The target is a Toprim domain-containing protein from Desulfitibacter.

Target sequence: MKKILVAVDGSDAAQKAAERALELAKALSAKITVISVAVPAPAPIHWSGTHFYYDELLERQKKQAKDLLESYKSFYEKENIQIEMIAKEGDPAEEICQAANSGDYYMVIMGSKGLTGIKRALIGSVANYVVQSCKSPVLVVK

Starting minibinder: MTKKEEYEKLFIYLMKEAVKGNAVYLPPSDDPFMKEVMKKYGKAFKLNKKELKKYLKEVEKKQ

Co-folded model of the target and the binder:
Amino acid sequence: MKKILVAVDGSDAAQKAAERALELAKALSAKITVISVAVPAPAPIHWSGTHFYYDELLERQKKQAKDLLESYKSFYEKENIQIEMIAKEGDPAEEICQAANSGDYYMVIMGSKGLTGIKRALIGSVANYVVQSCKSPVLVVK
Amino acid sequence: MTKKEEYEKLFIYLMKEAVKGNAVYLPPSDDPFMKEVMKKYGKAFKLNKKELKKYLKEVEKKQ
Repeated sequence: MKKILVAVDGSDAAQKAAERALELAKALSAKITVISVAVPAPAPIHWSGTHFYYDELLERQKKQAKDLLESYKSFYEKENIQIEMIAKEGDPAEEICQAANSGDYYMVIMGSKGLTGIKRALIGSVANYVVQSCKSPVLVVK
Repeated sequence: MTKKEEYEKLFIYLMKEAVKGNAVYLPPSDDPFMKEVMKKYGKAFKLNKKELKKYLKEVEKKQ
């Protein structure tokens, strides 16, 4: 069974990528693996009440990542697609490439821009890094 | 289906996605079947969108 890796971050571009991946998975009878990479907030470098805020921020980010993955799980299961979820913390470009290169994926599918989108760029920095470093074919959906 | 035929179908799919305006990237491969497919179709990566659309129509006519 062929496997497709889909990288998501809650952006509209990631949603378009997930929809395109659904079409391909139906055509190939493929399994979909969804990867989400949470970028951890920098640790505070000083002693203050910001430590309490930092912990709350981390828990909010974890909840958001969990909710995001659950929404994509529901999206694909509704269409009878076999799905696997990968949740990572770290640099999105590095974690996406590591997951892609450690598996035997038919294709990696991702959006052209993430949440921080560079409106003037053809593709975002994460997608650009992935295409340069990934050993699988990459489709960047606009 | 043979591995060469699988690579040909993948390549044709990527050309179709490129005609739609999506960016497509195919990594270098040491697989001789992929090298053969790239020798046959690889000029597509040098074509602009208009030329690629025309080329894709020609490729699809050769069933």

All structures and effects described here are computed predictions of the binding interface, not measurements.

## Variant 1: A23K and Y25F

Are A23K and Y25F together harmful or helpful to binding?

Prediction: Helpful. Both positions lie in a binder strand whose backbone hydrogen-bonds to target V140 and V138, and this pairing survives. K23 reaches target I123, although it brings a positive charge near target K142. F25 keeps the tyrosine's contacts with target V131 and V140 and also meets I123. Better coverage of this hydrophobic patch may explain the gain, but neither mutation can be credited alone. This variant becomes the template, the design on which further mutations are made and against which they are judged.

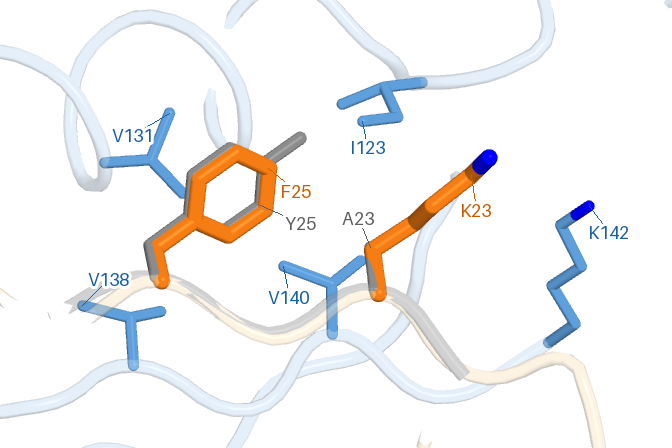
A23K and Y25F beside target I123, V131, V138, V140 and K142, with old side chains gray, new ones orange and target residues blue. These views use one predicted model apiece and draw its polar contacts as dashes; the text follows the consensus of the predictions, so the two can differ.

## Variant 2: K23S and L26I

What is the expected effect of K23S with L26I on binding?

Prediction: Binding is diminished. In the template, K23 touches target I123, and L26, in the loop after the strand, rests against target P137. Serine shortens the first side chain, and isoleucine moves the branch of the second next to the backbone. The variant cannot be placed reliably on the target, and either mutation could be responsible. The template stays.

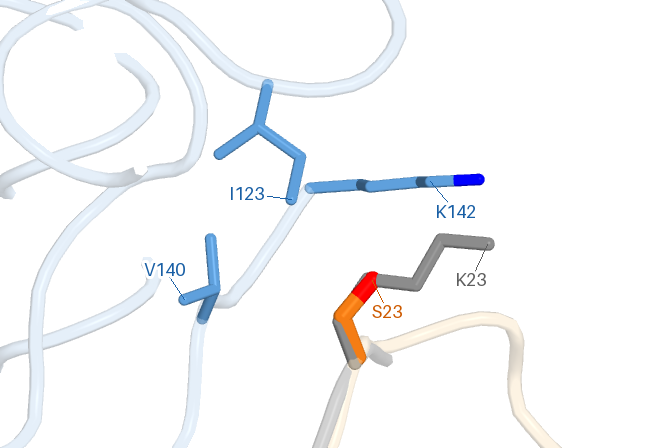
K23S with target I123, V140 and K142.

## Variant 3: P27R

Would P27R be a gain or a loss for binding?

Prediction: A large loss. Binder P27 nestles against the target loop of K135, S136 and P137. With arginine, no dependable bound structure emerges. Proline probably supplies a compact surface and a rigid backbone, whereas arginine is long, flexible and positively charged beside target K135. P27 is retained.

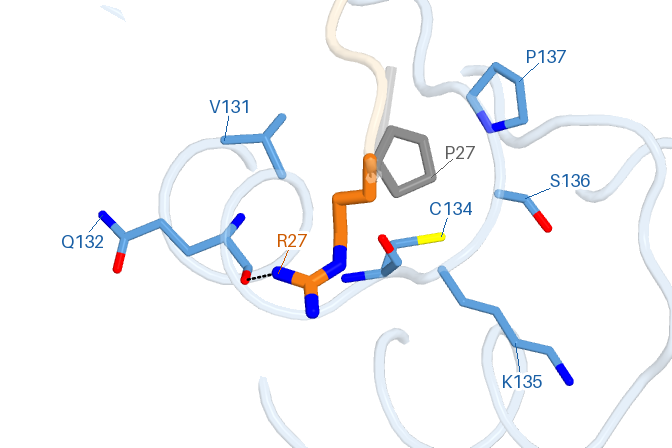
P27R with target V131, Q132 and C134 through P137.

## Variant 4: N22K

Is the binder worse than the template after N22K?

Prediction: Yes, it binds far worse. N22, in the loop leading into the binder strand, touches target V141 and hydrogen-bonds to the backbone of target K142. The lysine variant has no well-defined position on the target. A likely reason is that a long, charged side chain cannot reproduce the close bond made by a short amide. N22 is kept.

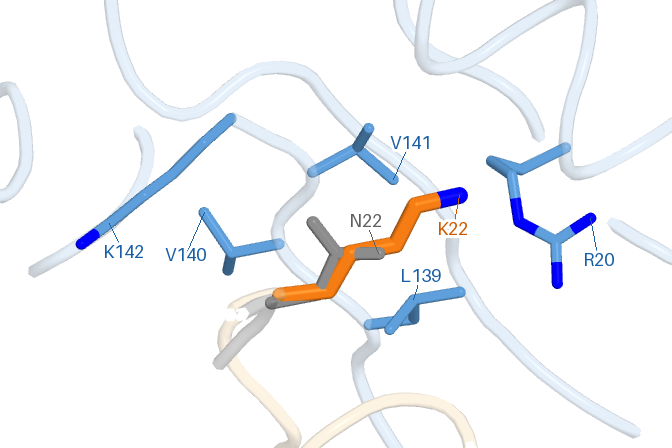
N22K, laid onto the earlier design's pose, with target R20 and L139 through K142.

## Variant 5: N22H

Is binding enhanced by N22H?

Prediction: No, it is greatly diminished. Histidine can form hydrogen bonds, yet this variant also leaves the binder's placement uncertain. Polarity alone appears insufficient: the size and geometry of asparagine may be what lets it sit against target V141 while reaching the K142 backbone. The template is unchanged.

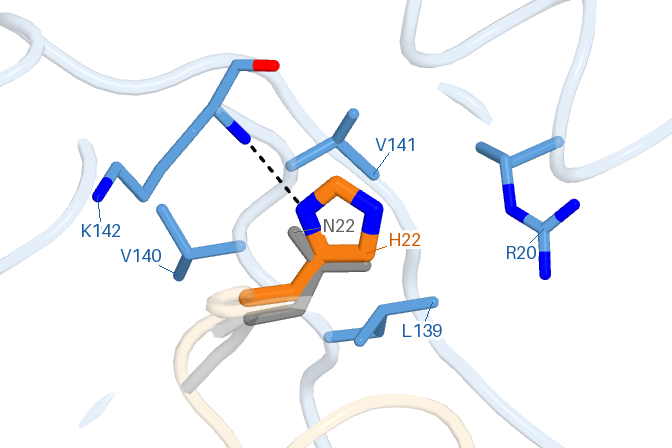
N22H with target R20 and L139 through K142.

## Variant 6: K43G

Is the K43G variant a better binder than the template?

Prediction: Yes, far better. Position 43 lies in the binder's second helix and makes no lasting target contact as either lysine or glycine. The differences appear in the first helix, where E6 gains a hydrogen bond to target Y106, Y7 settles against that same tyrosine, and K9 bonds to the backbone of target A27. Binder Y13 loses touch with target M107. The first helix may be seated differently, though the contacts do not reveal how glycine would cause that. K43G joins the template.

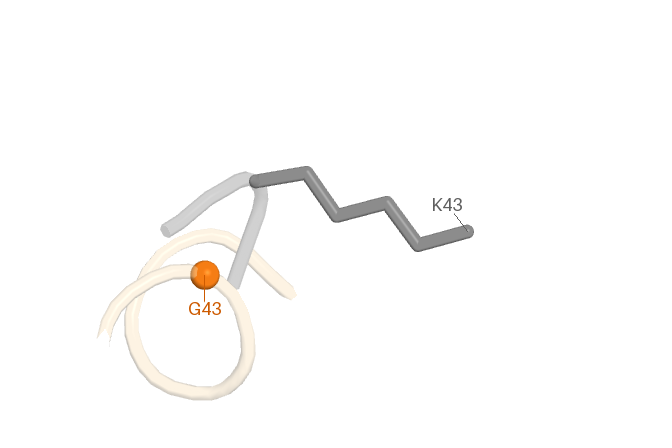
K43G, with no target residue near enough to be drawn.

## Variant 7: N22M and F25L

Are N22M and F25L together harmful or helpful to binding?

Prediction: Very harmful. Methionine lacks the amide with which N22 bonds to the target K142 backbone, and leucine offers less surface than F25 spreads over target I123, V131 and V140. The model finds no convincing complex. The result fits the other replacements of N22, so it says little about F25L alone. Neither mutation is kept.

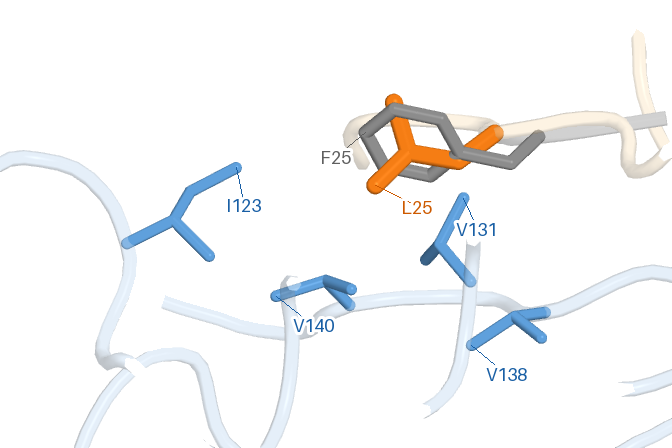
F25L with target I123, V131, V138 and V140.

## Variant 8: L10Y

What is the expected effect of L10Y on binding?

Prediction: Binding is sharply diminished. In the template, L10 of the first helix lies against L24 and L28 of a target helix, a good match of aliphatic side chains. With tyrosine, the binding arrangement becomes uncertain. A larger, rigid ring with a polar tip may not fit between the helices. L10 stays.

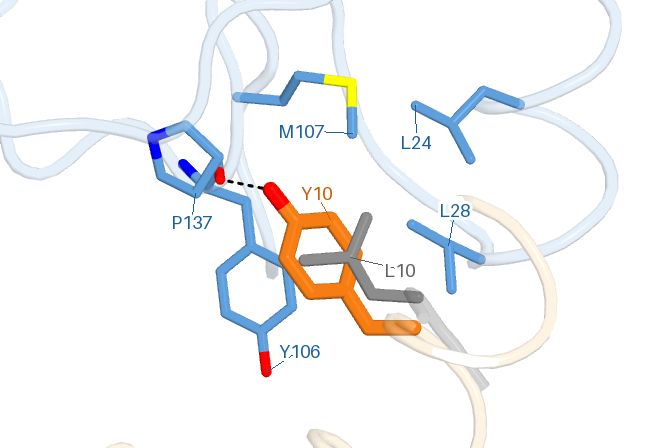
L10Y with target L24, L28, Y106, M107 and P137.

## Variant 9: Y13Q

Would Y13Q be a gain or a loss for binding?

Prediction: A gain. Y13, in the first helix, touches only target L24, whereas Q13 lies along L24, A27 and L28. The slimmer, flexible glutamine may follow this helical surface more closely.

Nearby, binder E17 shifts its packing from target R20 to L24 and is no longer near the negative charge of target E23. Binder K20 comes against target R20, and binder E6 gives up a salt bridge to target K2. Y13Q is carried into the template.

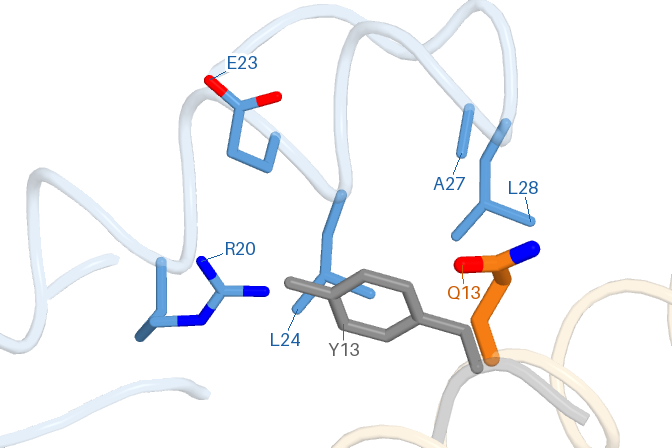
Y13Q with target R20, E23, L24, A27 and L28.

## Variant 10: Q13D and V24T

Is the binder worse than the template after Q13D and V24T?

Prediction: Yes, it binds much worse. Aspartate puts a short, charged side chain where Q13 covers the nonpolar target residues L24, A27 and L28. Binder V24, in the strand, only grazes target V138 and L139, and threonine has a similar shape but adds a hydroxyl. No trustworthy complex is obtained. Charge against a hydrophobic surface is a plausible cause, but the mutations are not tested separately. Both are dropped.

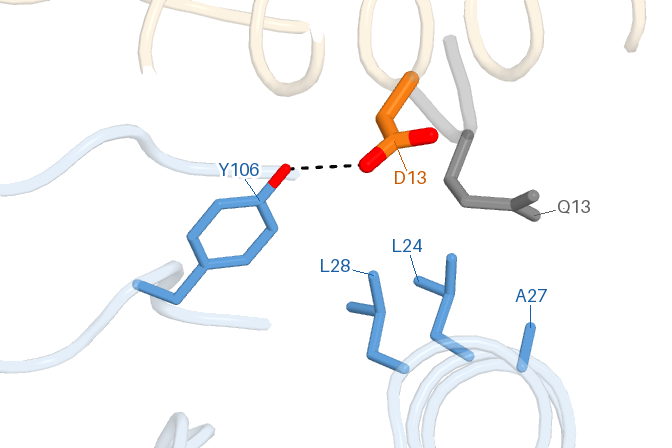
Q13D with target L24, A27, L28 and Y106.

## Variant 11: E17W

Is binding enhanced by E17W?

Prediction: No, it is strongly diminished. E17, in the first helix, forms a salt bridge with target R20 while touching L24 and L139. Tryptophan keeps those nonpolar contacts, leans on target R20 and E23, and hydrogen-bonds to E23, but it cannot form the salt bridge. Binder Q13 also comes away from target A27 and L28.

Binder E6 pairs with target K2 and binder L10 meets target L24, apparently without compensating. The lost charge pair and the ring's bulk may both contribute. E17 remains.

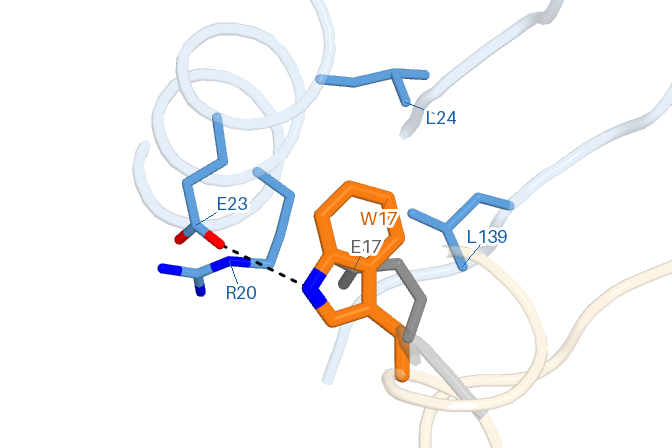
E17W with target R20, E23, L24 and L139.

## Variant 12: K23F

Is the K23F variant a better binder than the template?

Prediction: No, it is far poorer. In the current template, K23 lies against target K142 despite their shared charge. Phenylalanine removes that repulsion, keeps the backbone bond to target V140, and touches I123, V140 and K142. Binder G21 also gains a hydrogen bond to K142. These local changes look favorable and do not explain the result, though farther away binder E6 loses its bond to target Y106. K23 is kept.

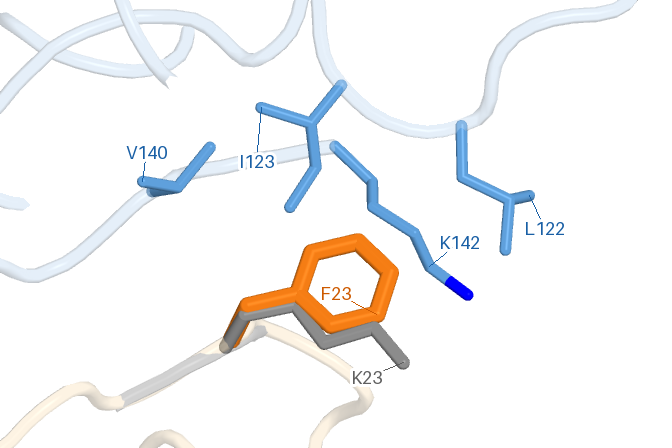
K23F with target L122, I123, V140 and K142.

## Variant 13: G21S

Is G21S harmful or helpful to binding?

Prediction: Very harmful. G21 sits in the binder loop just before N22 and only brushes target K142, yet the serine variant cannot be positioned with confidence. So light a contact hardly accounts for the loss. Glycine permits backbone angles that other residues disfavor, and the turn into the strand may need them. The template keeps G21.

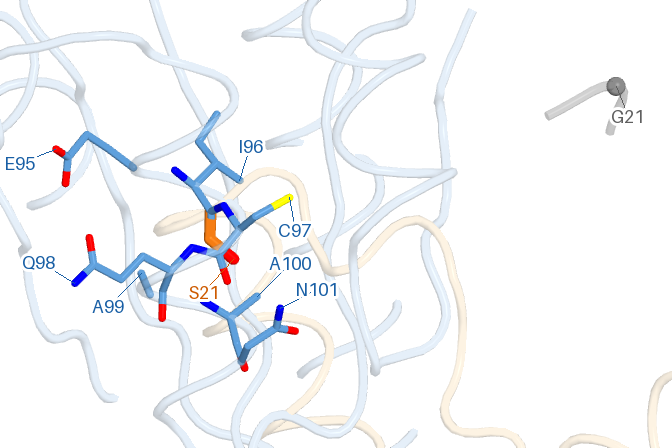
G21S, laid onto the earlier design's pose, with target E95 through N101.

## Variant 14: K23M

What is the expected effect of K23M on binding?

Prediction: Binding is greatly diminished. Methionine is long and flexible like lysine, but uncharged. It preserves the backbone bond to target V140 and rests against I123, V140 and K142. However, binder E6 and Y7 both lose their contacts with target Y106. As with phenylalanine, added hydrophobic contact here comes with a looser hold elsewhere, for reasons that are unclear. K23M is set aside.

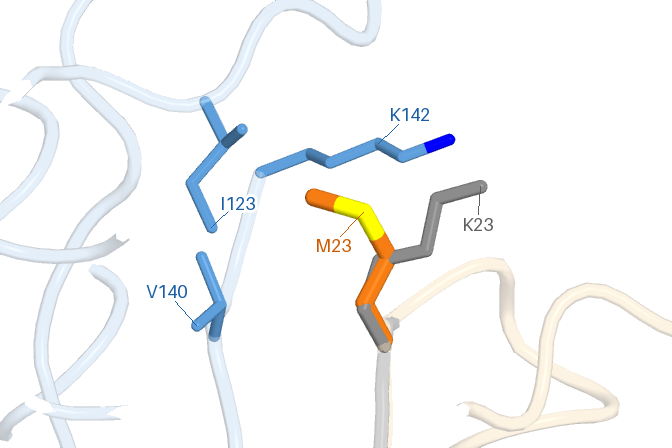
K23M with target I123, V140 and K142.

## Variant 15: F25Y

Would F25Y be a gain or a loss for binding?

Prediction: Neither. Restoring tyrosine gives up the contact with target I123 but preserves those with V131 and V140, along with the backbone bond to V138. Either aromatic ring appears to serve. This hints that A23K matters more than Y25F in variant 1, although the surrounding design now differs. F25 stays in the template.

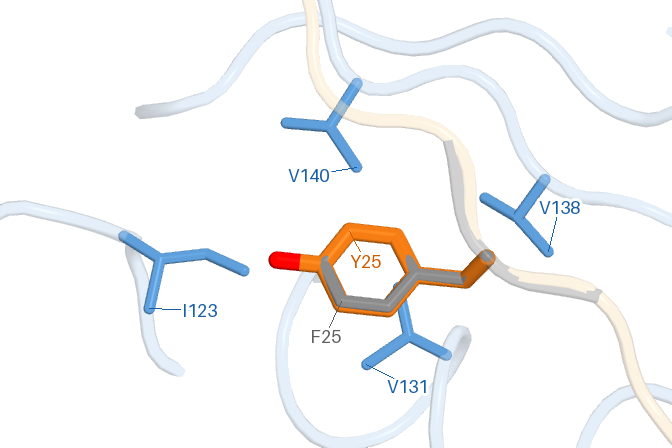
F25Y with target I123, V131, V138 and V140.

## Variant 16: E6D and K9I

Is the binder worse than the template after E6D and K9I?

Prediction: No, it binds about the same. In the first helix, D6 keeps the hydrogen bond to target Y106, sits against Y106 and K2, and adds a salt bridge to K2. I9 still touches target L28 but cannot make lysine's bond to the A27 backbone.

Binder L10 gains contact with target L28 and M107, while Q13 loses target L28 and F25 loses target I123. Gains and losses may simply balance. The template is unchanged.

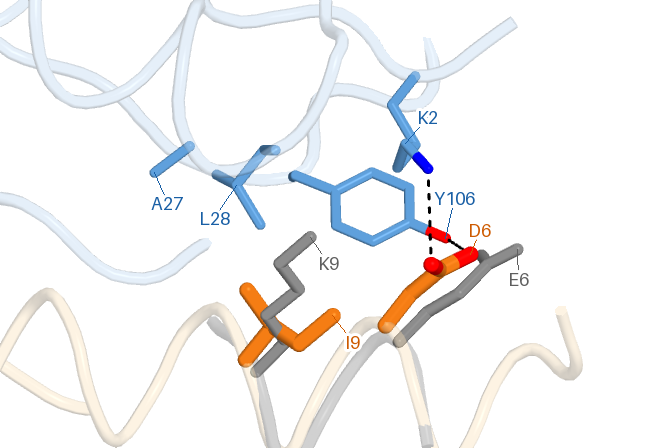
E6D and K9I with target K2, A27, L28 and Y106.

## Variant 17: K23E

Is binding enhanced by K23E?

Prediction: No, it is heavily diminished. Glutamate turns the repulsion with target K142 into a salt bridge and keeps the backbone bond to V140. But binder K46 now approaches the positive charge of K142, binder F25 leaves target I123, and binder E6 and Y7 part from target Y106. K23F, K23M and K23E all lose the E6 bond to Y106, suggesting that lysine influences how the whole binder sits. K23 remains.

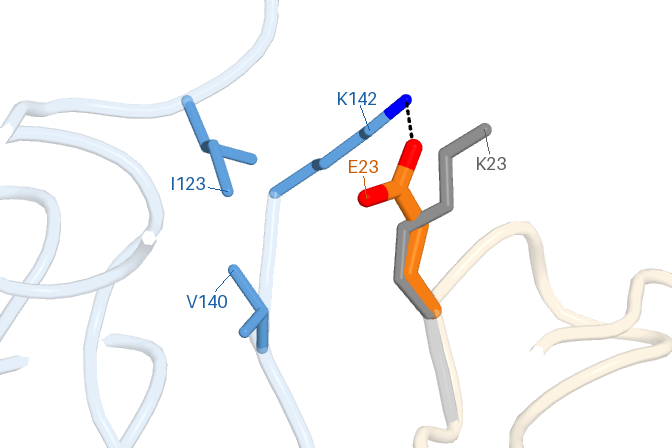
K23E with target I123, V140 and K142.

## Variant 18: Y7R and Q13Y

Is the variant with Y7R and Q13Y a better binder than the template?

Prediction: No, it is much poorer. Arginine replaces the ring that Y7 sets against target Y106, and tyrosine replaces the glutamine lying along target L24, A27 and L28. The complex is no longer reliably modelled. Earlier designs hold their place with Y13, which casts suspicion on Y7R, but this variant cannot separate the effects. Neither mutation is adopted.

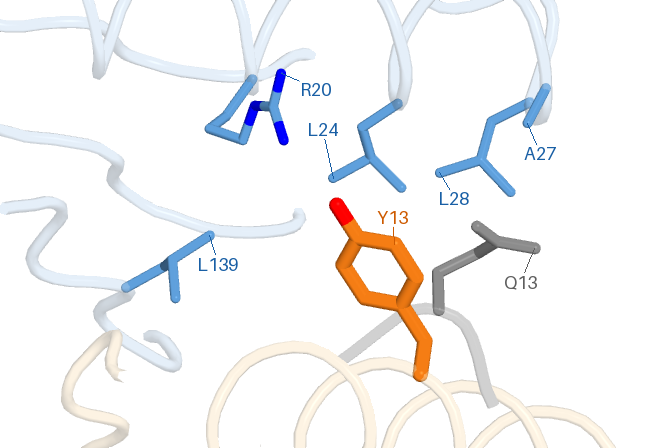
Q13Y with target R20, L24, A27, L28 and L139.

## What the predictions favor

The best design is variant 9, which carries Y13Q, A23K, Y25F and K43G. Its interface is modelled with confidence, and it is predicted to bind far better than the starting design.

Final sequence: MTKKEEYEKLFIQLMKEAVKGNKVFLPPSDDPFMKEVMKKYGGAFKLNKKELKKYLKEVEKKQ

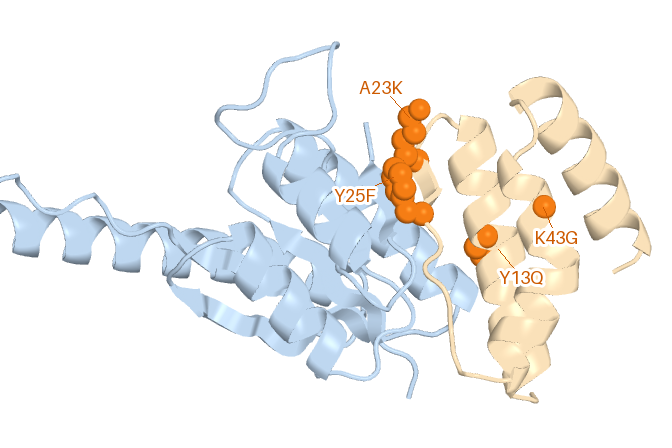
The whole final complex, with the target pale blue, the binder pale orange and side chains that differ from the start shown as orange spheres.

The predictions favor a binder strand that pairs through positions 23 and 25 with the backbone of target V140 and V138. Position 25 suits phenylalanine or tyrosine over target V131 and V140. Position 23 favors lysine, despite the neighboring target K142. Before the strand, G21 and N22 appear to supply a precise turn and a bond to the K142 backbone. After it, L26 and the rigid P27 meet the target loop around P137.

In the binder's first helix, the models favor an acidic residue at 6 and an aromatic one at 7 beside target Y106. They also favor leucine at 10, L14 against target M107, a slim, neutral glutamine at 13 along target L24, A27 and L28, and glutamate at 17 to pair with target R20. Away from the interface, glycine at 43 is favored, apparently indirectly.

The predictions argue against bulky rings at binder positions 10 and 17, against replacing G21, N22 or P27, and against trading K23 for a hydrophobic or acidic residue. An attractive new contact is worth little in these models when the rest of the interface loosens.